Side-chain changes in a minibinder designed against ribonuclease VapC

Target, VapC from an Alphaproteobacteria bacterium: MSWVIDASVAVLWFVPSPLSPTALALLDDGAPLMAPDLIVVEVANVLWKRERYAGTDALDIAGAVAVLTGGALRLRLAAGQLPVAIDMARRVGRSVAECLYVALAVDEDATLVTADRRLVDRLRPTLYGRRVRLLDDLATGEGPGGRP

Starting binder, 73 residues: MSKKEKKKWKKHEKPFFKKLKKAFKEFRKARKKVLKKYKDEDELEAALDRVVRVLARKLLRAIEEFEKKVKND

Folding the sequences together gives this model.
């Protein structure tokens, strides 16, 4: 039971949302959490956009980055997954960055957890559908493994 | 969310982010101690995992306090 997570999940550790407890449970579980190192840049950018949009400087972005790089995630070099991610992006019509997470999940024989319903819906009819789960479904105990 | 609910949510975000900043400081301090104390890779990995879990629980508590304050406001 190994998880890959993307920025949509990791951001919830640092910004209150109804799904933040579910995202934090992944961090508290002790199972390995993996991500391409790109996730650090993506999370920092999301947090920076949030502080600009909300007009606040209270968000400790450097602190969040220190958590991501300091033990919360097993980071992989994104370059190692790029050839597969590019091919996948062409096939499914999602960005290279999004497909990078899926490609890592395939390579590690793991499952990507994402808060992005559109990504899950796009991948569901493809051969990658078994590699992705929606964070919301983990909160309810439902998802690919829980469907009749 | 309505404009009133968004304003309530934003009002409580600043105290939440201050709690996060404190938790991050404690995480960095605990991590630094673990890195100095453990030389064995397996012991270091296990100790770092414990530091991360402590952080996760502090962040969860901060989220729960935030939700309670928004609900009671």
């Amino acid at each position: 039971m190994s998880w890959v997570i993307d920025a949509s999940v990791a951001v919830l550790w640092f910004v209150p949302s109804p799904l933040s407890p579910t995202a934090l449970a992944l961090l508290d579980d002790g199972a390995p959490l993996m991500a391409p190192d790109l996730i650090v840049v993506e999370v920092a950018n999301v947090l920076w956009k949030r502080e600009r949009y909300a007009g606040t400087d209270a968000l400790d972005i450097a602190g969040a980055v220190a958590v991501l790089t300091g033990g919360a995630l097993r980071l992989r070099l994104a370059a190692g997954q790029l050839p597969v991610a590019i091919d996948m992006a062409r096939r499914v019509g999602r960005s290279v960055a999004e497909c990078l997470y899926v490609a890592l999940a395939v390579d590690e024989d793991a499952t990507l957890v994402t808060a992005d319903r559109r990504l899950v819906d796009r991948l569901r009819p493809t051969l990658y559908g078994r590699r992705v789960r929606l964070l919301d479904d983990l909160a309810t105990g439902e998802g690919p493994g829980g469907r009749p | 969310m309505s404009k009133k609910e968004k304003k309530k949510w934003k009002k409580h975000e600043k105290p939440f982010f201050k709690k996060l900043k404190k938790a991050f400081k404690e995480f960095r301090k605990a991590r630094k101690k673990v890195l100095k104390k453990y030389k064995d890779e397996d012991e270091l990995e296990a100790a770092l995992d414990r530091v991360v879990r402590v952080l996760a629980r502090k962040l969860l508590r901060a989220i729960e306090e935030f939700e309670k304050k928004v609900k009671n406001d």

The site is a largely nonpolar surface that includes target F14, P16, P21, L24, L27 and V67, bordered by charged D28, R50, D60 and R74. The binder lays two helices across it. Helix 1 reaches target F14, P16 and the stretch from R50 to G70, while helix 2 covers P16 to D28 and extends to R74. All structures and outcomes here are computational predictions, and none comes from an assay.

1. F66->V, in binder helix 2, ranks better than the starting design. The phenylalanine rests against target P16, which the smaller valine only grazes. Meanwhile binder M1 and W9 gain contact with target P18 and binder E13 with P16, although binder K21 leaves target D60. Removing the ring may let helix 1 settle against this proline-rich loop. This variant becomes the running best.

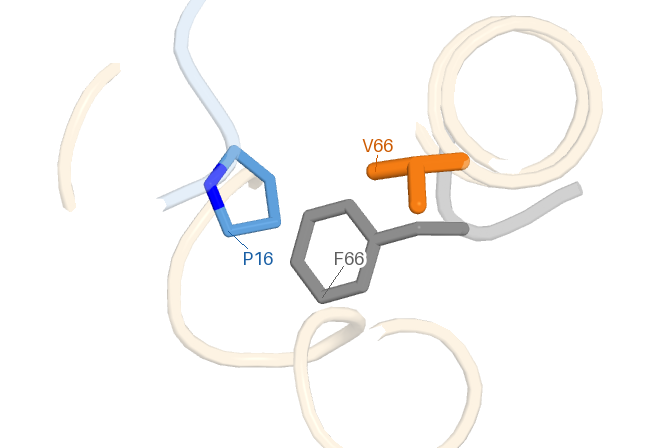
F66->V beside target P16, with the old side chain in gray, the new one in orange and target residues in blue. These views use one predicted model apiece and draw its polar contacts as dashes; the text counts only contacts that most of the models share.

2. M1->Q with F24->S leaves the ranking about the same. At the binder's N-terminus, glutamine loses the methionine's contact with target P18. In helix 1, serine gives up a broad contact with target F14, D60, G63, A64 and V67, touching only G63 and hydrogen bonding to D60. New contacts, including binder R28 with target A66, may compensate. Neither mutation is kept.

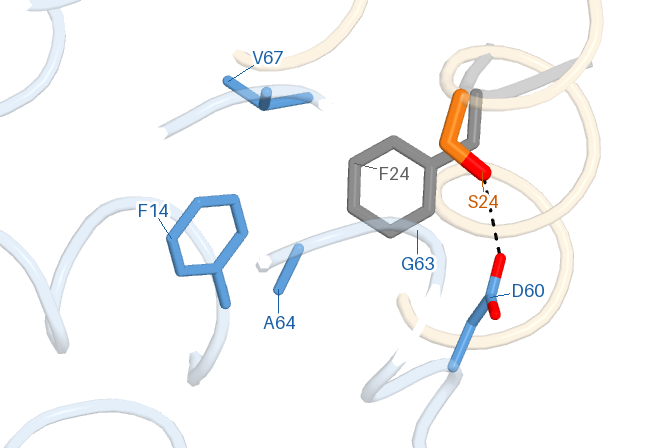
F24->S with target F14, D60, G63, A64 and V67.

3. K14->R, in helix 1, brings no clear predicted gain or loss. The lysine has no stable partner in this model, and arginine, with the same charge, merely brushes target T56 and A58. The running best stands.

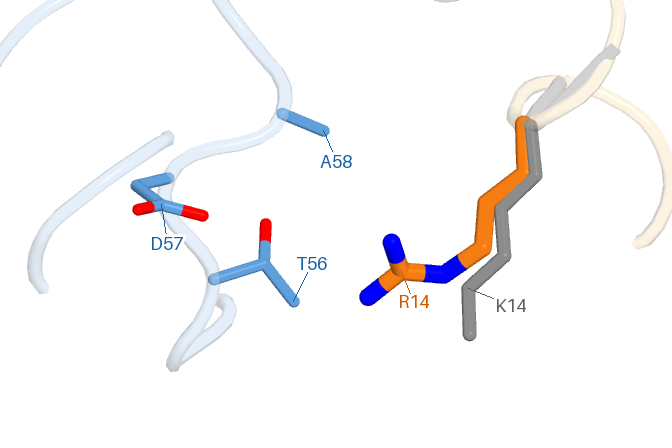
K14->R with target T56, D57 and A58.

4. R28->S ranks level with the running best and is not retained. This helix 1 arginine skims target D60, A62, G63 and A66, whereas serine makes no lasting contact, so the long side chain seems to contribute little.

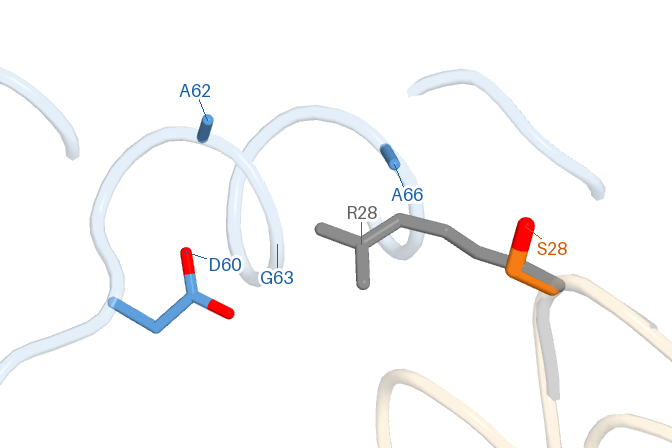
R28->S with target D60, A62, G63 and A66.

5. With R28->M, predicted affinity is essentially unchanged. Methionine replaces the arginine's glancing contacts with nonpolar packing against target A66. Since charged, small polar and hydrophobic residues rank alike here, the position appears permissive. Arginine stays.

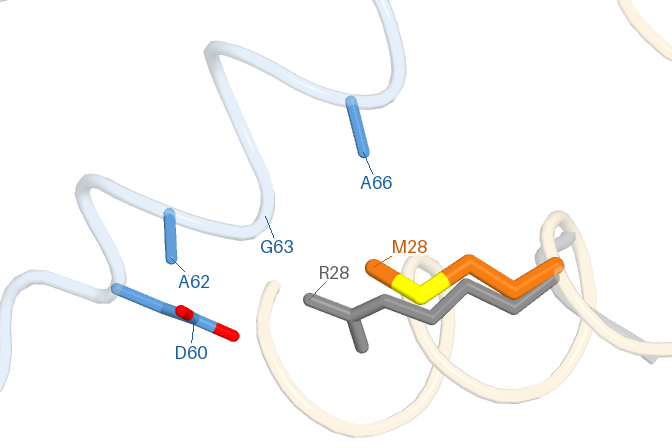
R28->M with target D60, A62, G63 and A66.

6. W9->I with A56->F ranks worse, and both are discarded. In helix 1, isoleucine keeps the tryptophan's contacts with target P16, S17 and P18. In helix 2, the alanine lies against target L27 and D28, whereas phenylalanine reaches W13, L24, L27 and A72 but leaves D28. Binder R53 shifts from D28 to L27, and binder R57 loses its salt bridge to D28. The ring may displace helix 2, although the cost cannot be assigned to either mutation alone.

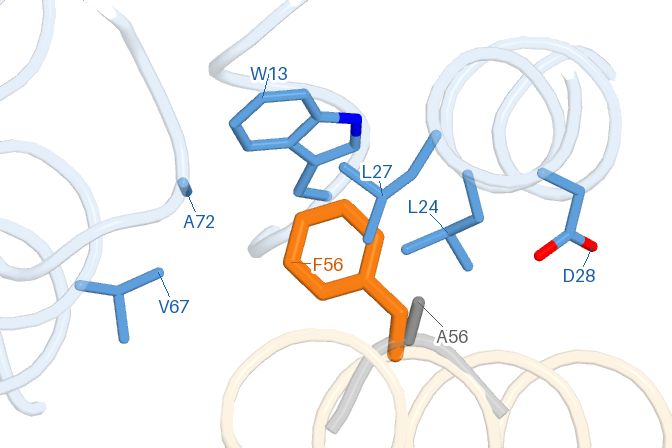
A56->F with target W13, L24, L27, D28, V67 and A72.

7. K21->H, in helix 1, makes no appreciable difference to the ranking. Histidine forms a hydrogen bond to target D60, which the lysine only just reaches. An exposed hydrogen bond competes with water, which may explain the lack of benefit. The mutation is not carried forward.

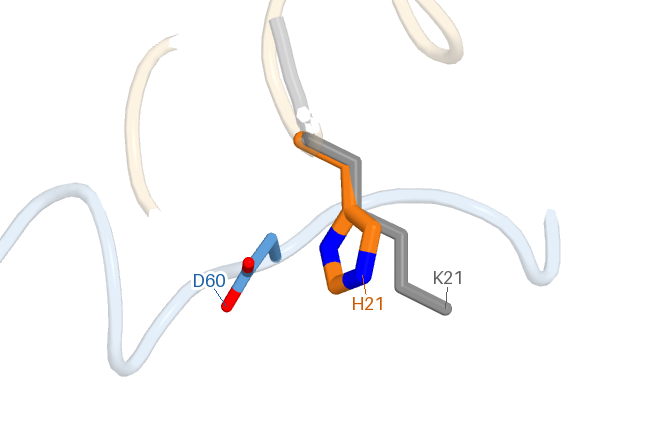
K21->H beside target D60.

8. E45->K ranks about the same as the running best, which is retained. The helix 2 glutamate forms a salt bridge with target R74, and lysine puts a like charge there instead. Tolerance of this reversal suggests that the pair contributes little, perhaps because solvent screens it.

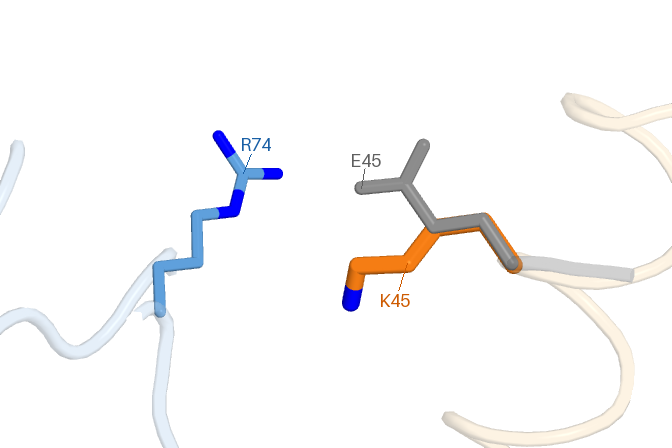
E45->K beside target R74.

9. W9->Y with I63->A gives a predicted gain. Tyrosine preserves the tryptophan's contacts with target P16, S17 and P18, and aromatic faces generally suit proline rings. In helix 2, alanine keeps the isoleucine's contact with target P21 but releases P16 and S20. Binder K10 adds a hydrogen bond to the target G55 backbone, binder F16 meets target V15, and binder V66 closes on P16. Less bulk around the loop may allow a closer fit, though the two effects cannot be separated. Both mutations join F66->V in the running best.

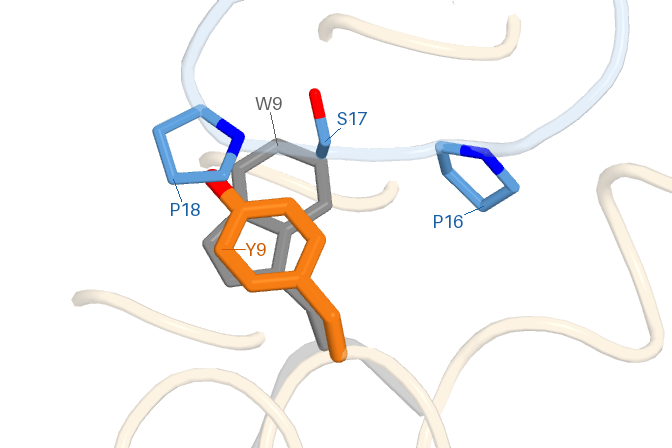
W9->Y with target P16, S17 and P18.

10. Predicted affinity decreases with Y9->D and L60->I. Aspartate abandons the tyrosine's contacts with target P16, S17 and P18, while isoleucine in helix 2 keeps the leucine's contact with target L24 but loses P21. Binder K10 loses its bond to target G55, and binder K14 a salt bridge to target D57 that is present in the running best. Binder E64 and E67 move against the target's prolines, but poorer nonpolar cover from either mutation could explain the loss. Neither is kept.

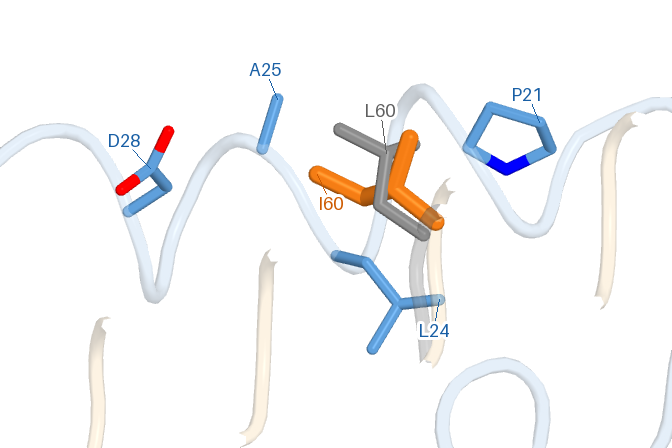
L60->I with target P21, L24, A25 and D28.

11. K21->M leaves predicted affinity about where it was and is set aside. Methionine, like lysine, sits at the limit of contact with target D60. Together with the histidine variant, this suggests that binder position 21 needs neither a charge nor a hydrogen bond.

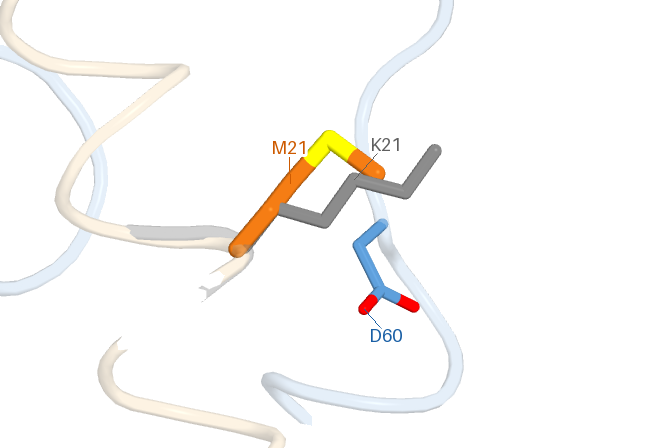
K21->M beside target D60.

12. A56->K ranks lower, so alanine remains. Lysine still touches target L27 but loses D28, despite its complementary charge. On the other helix, binder K10 loses its bonds to the target A54 and G55 backbone, and binder K14 its salt bridge to target D57; new packing by binder F17, K21 and R28 does not make up for this. As with phenylalanine, a large side chain here seems to shift the whole binder, and this time the mutation acts alone.

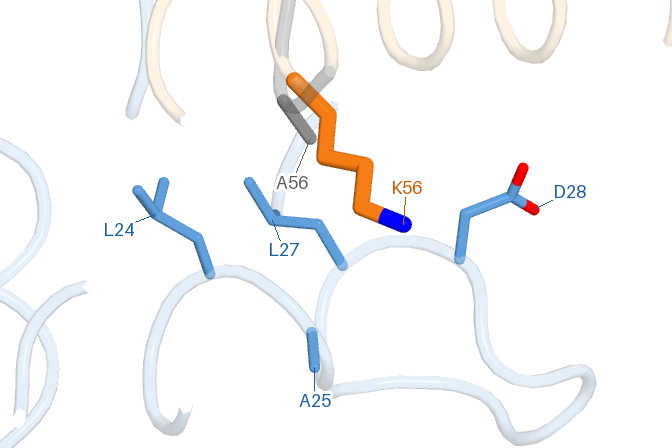
A56->K with target L24, A25, L27 and D28.

13. Y9->L with K10->I produces a predicted loss. Leucine makes only marginal contact with target P16, S17 and P18, which the tyrosine covers. Isoleucine cannot replace the lysine's hydrogen bonds to target T56 and the A54 and G55 backbone, and it finds no other partner. This end of helix 1 thus appears to lose two supports, in unknown proportion. The running best is unchanged.

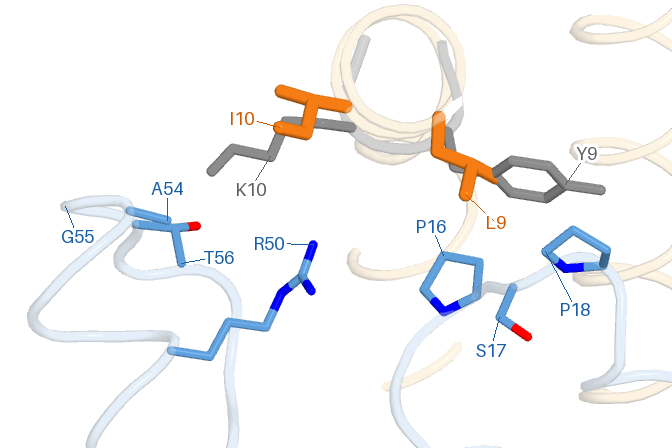
Y9->L and K10->I with target P16, S17, P18, R50, A54, G55 and T56.

14. F27->L with R57->W ranks far worse and is rejected. In the running best, binder F27 in helix 1 lies against target V67, and binder R57 in helix 2 forms a salt bridge with target D28. One mutation shrinks a nonpolar contact, and the other puts a bulky neutral ring where a charge pair was. The variant cannot be placed reliably on the target, so its contacts offer no explanation, and either mutation or both could be responsible.

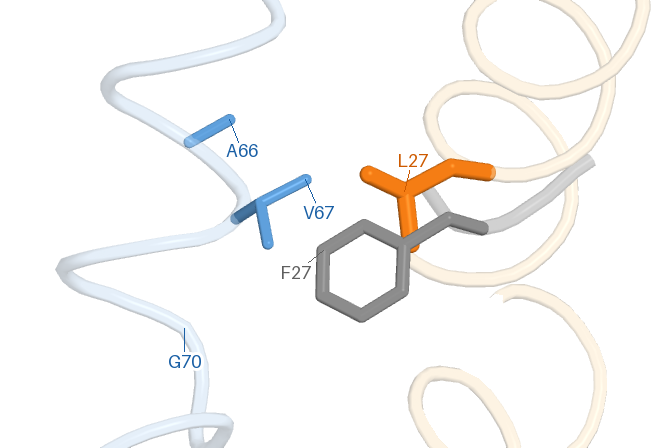
F27->L with target A66, V67 and G70.

15. F24->G with E67->K has a roughly neutral effect on the ranking. Glycine gives up all the phenylalanine's contacts, including target F14 and V67. In helix 2, the glutamate grazes target P21, and lysine grazes both P18 and P21. Binder R28 again meets target A66, as it does with F24->S, and may partly compensate, though the contacts do not fully explain why so large a deletion is tolerated. Neither mutation is adopted.

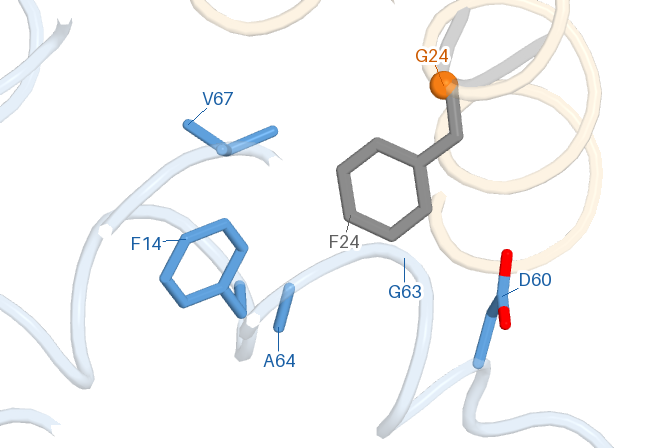
F24->G with target F14, D60, G63, A64 and V67.

16. E13->S, in helix 1, ranks neither clearly higher nor lower. Serine keeps the contact with target P16 but loses the glutamate's salt bridge to R50 and hydrogen bond to T56. The bridge from binder K14 to target D57 also disappears, suggesting that these charge pairs are dispensable. Glutamate is retained.

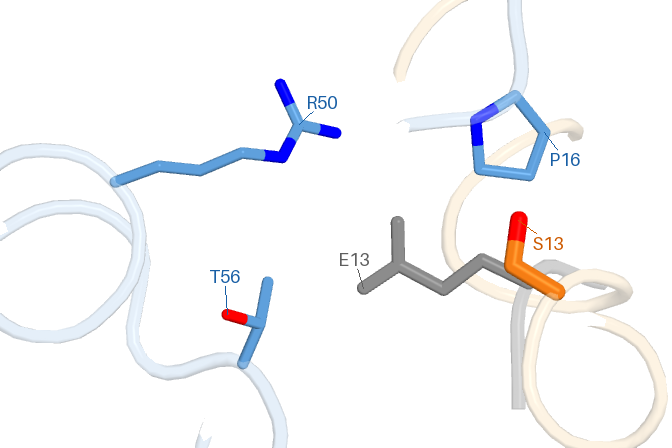
E13->S with target P16, R50 and T56.

The best design overall is variant 9, which carries W9->Y, I63->A and F66->V. It ranks higher than the starting design, and its interface is predicted with confidence.

Final binder: MSKKEKKKYKKHEKPFFKKLKKAFKEFRKARKKVLKKYKDEDELEAALDRVVRVLARKLLRAAEEVEKKVKND

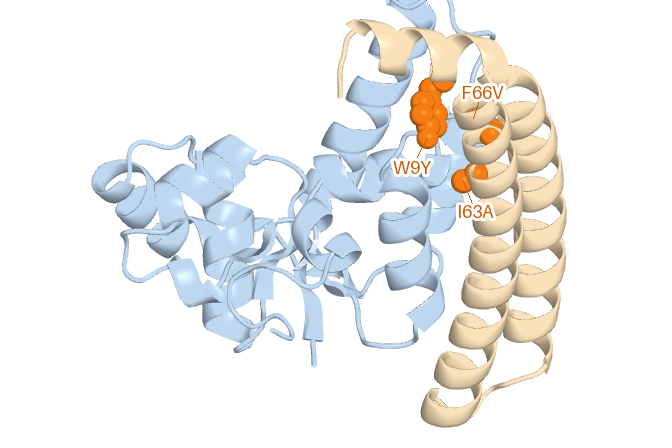
The whole final complex, with the target in pale blue, the binder in pale orange and the side chains that differ from the start as orange spheres.

Against this target, the predictions favor close nonpolar cover of P16 to P21 without excess bulk. That means valine rather than phenylalanine at binder position 66 and, as a pair, tyrosine at 9 and alanine at 63. They also favor a small residue at binder position 56, against target L27 and D28, and a hydrogen-bond donor such as lysine at 10, facing the target A54 backbone. Binder L60 over target P21 and L24, F27 over target V67 and R57 beside target D28 are best preserved, although the evidence for these, and for Y9 and K10, comes from paired mutations. Binder F16, L20, V52, L55 and L59 complete the modelled nonpolar face but are untested.

Binder positions 13, 14, 21, 28 and 45 accept the substitutions tried, so their polar contacts seem to offer little. Even position 24 tolerates the loss of its ring in two paired variants. The changes to avoid are a large side chain at 56, loss of the aromatic residue at 9 together with a change at 10 or 60, and above all F27->L combined with R57->W.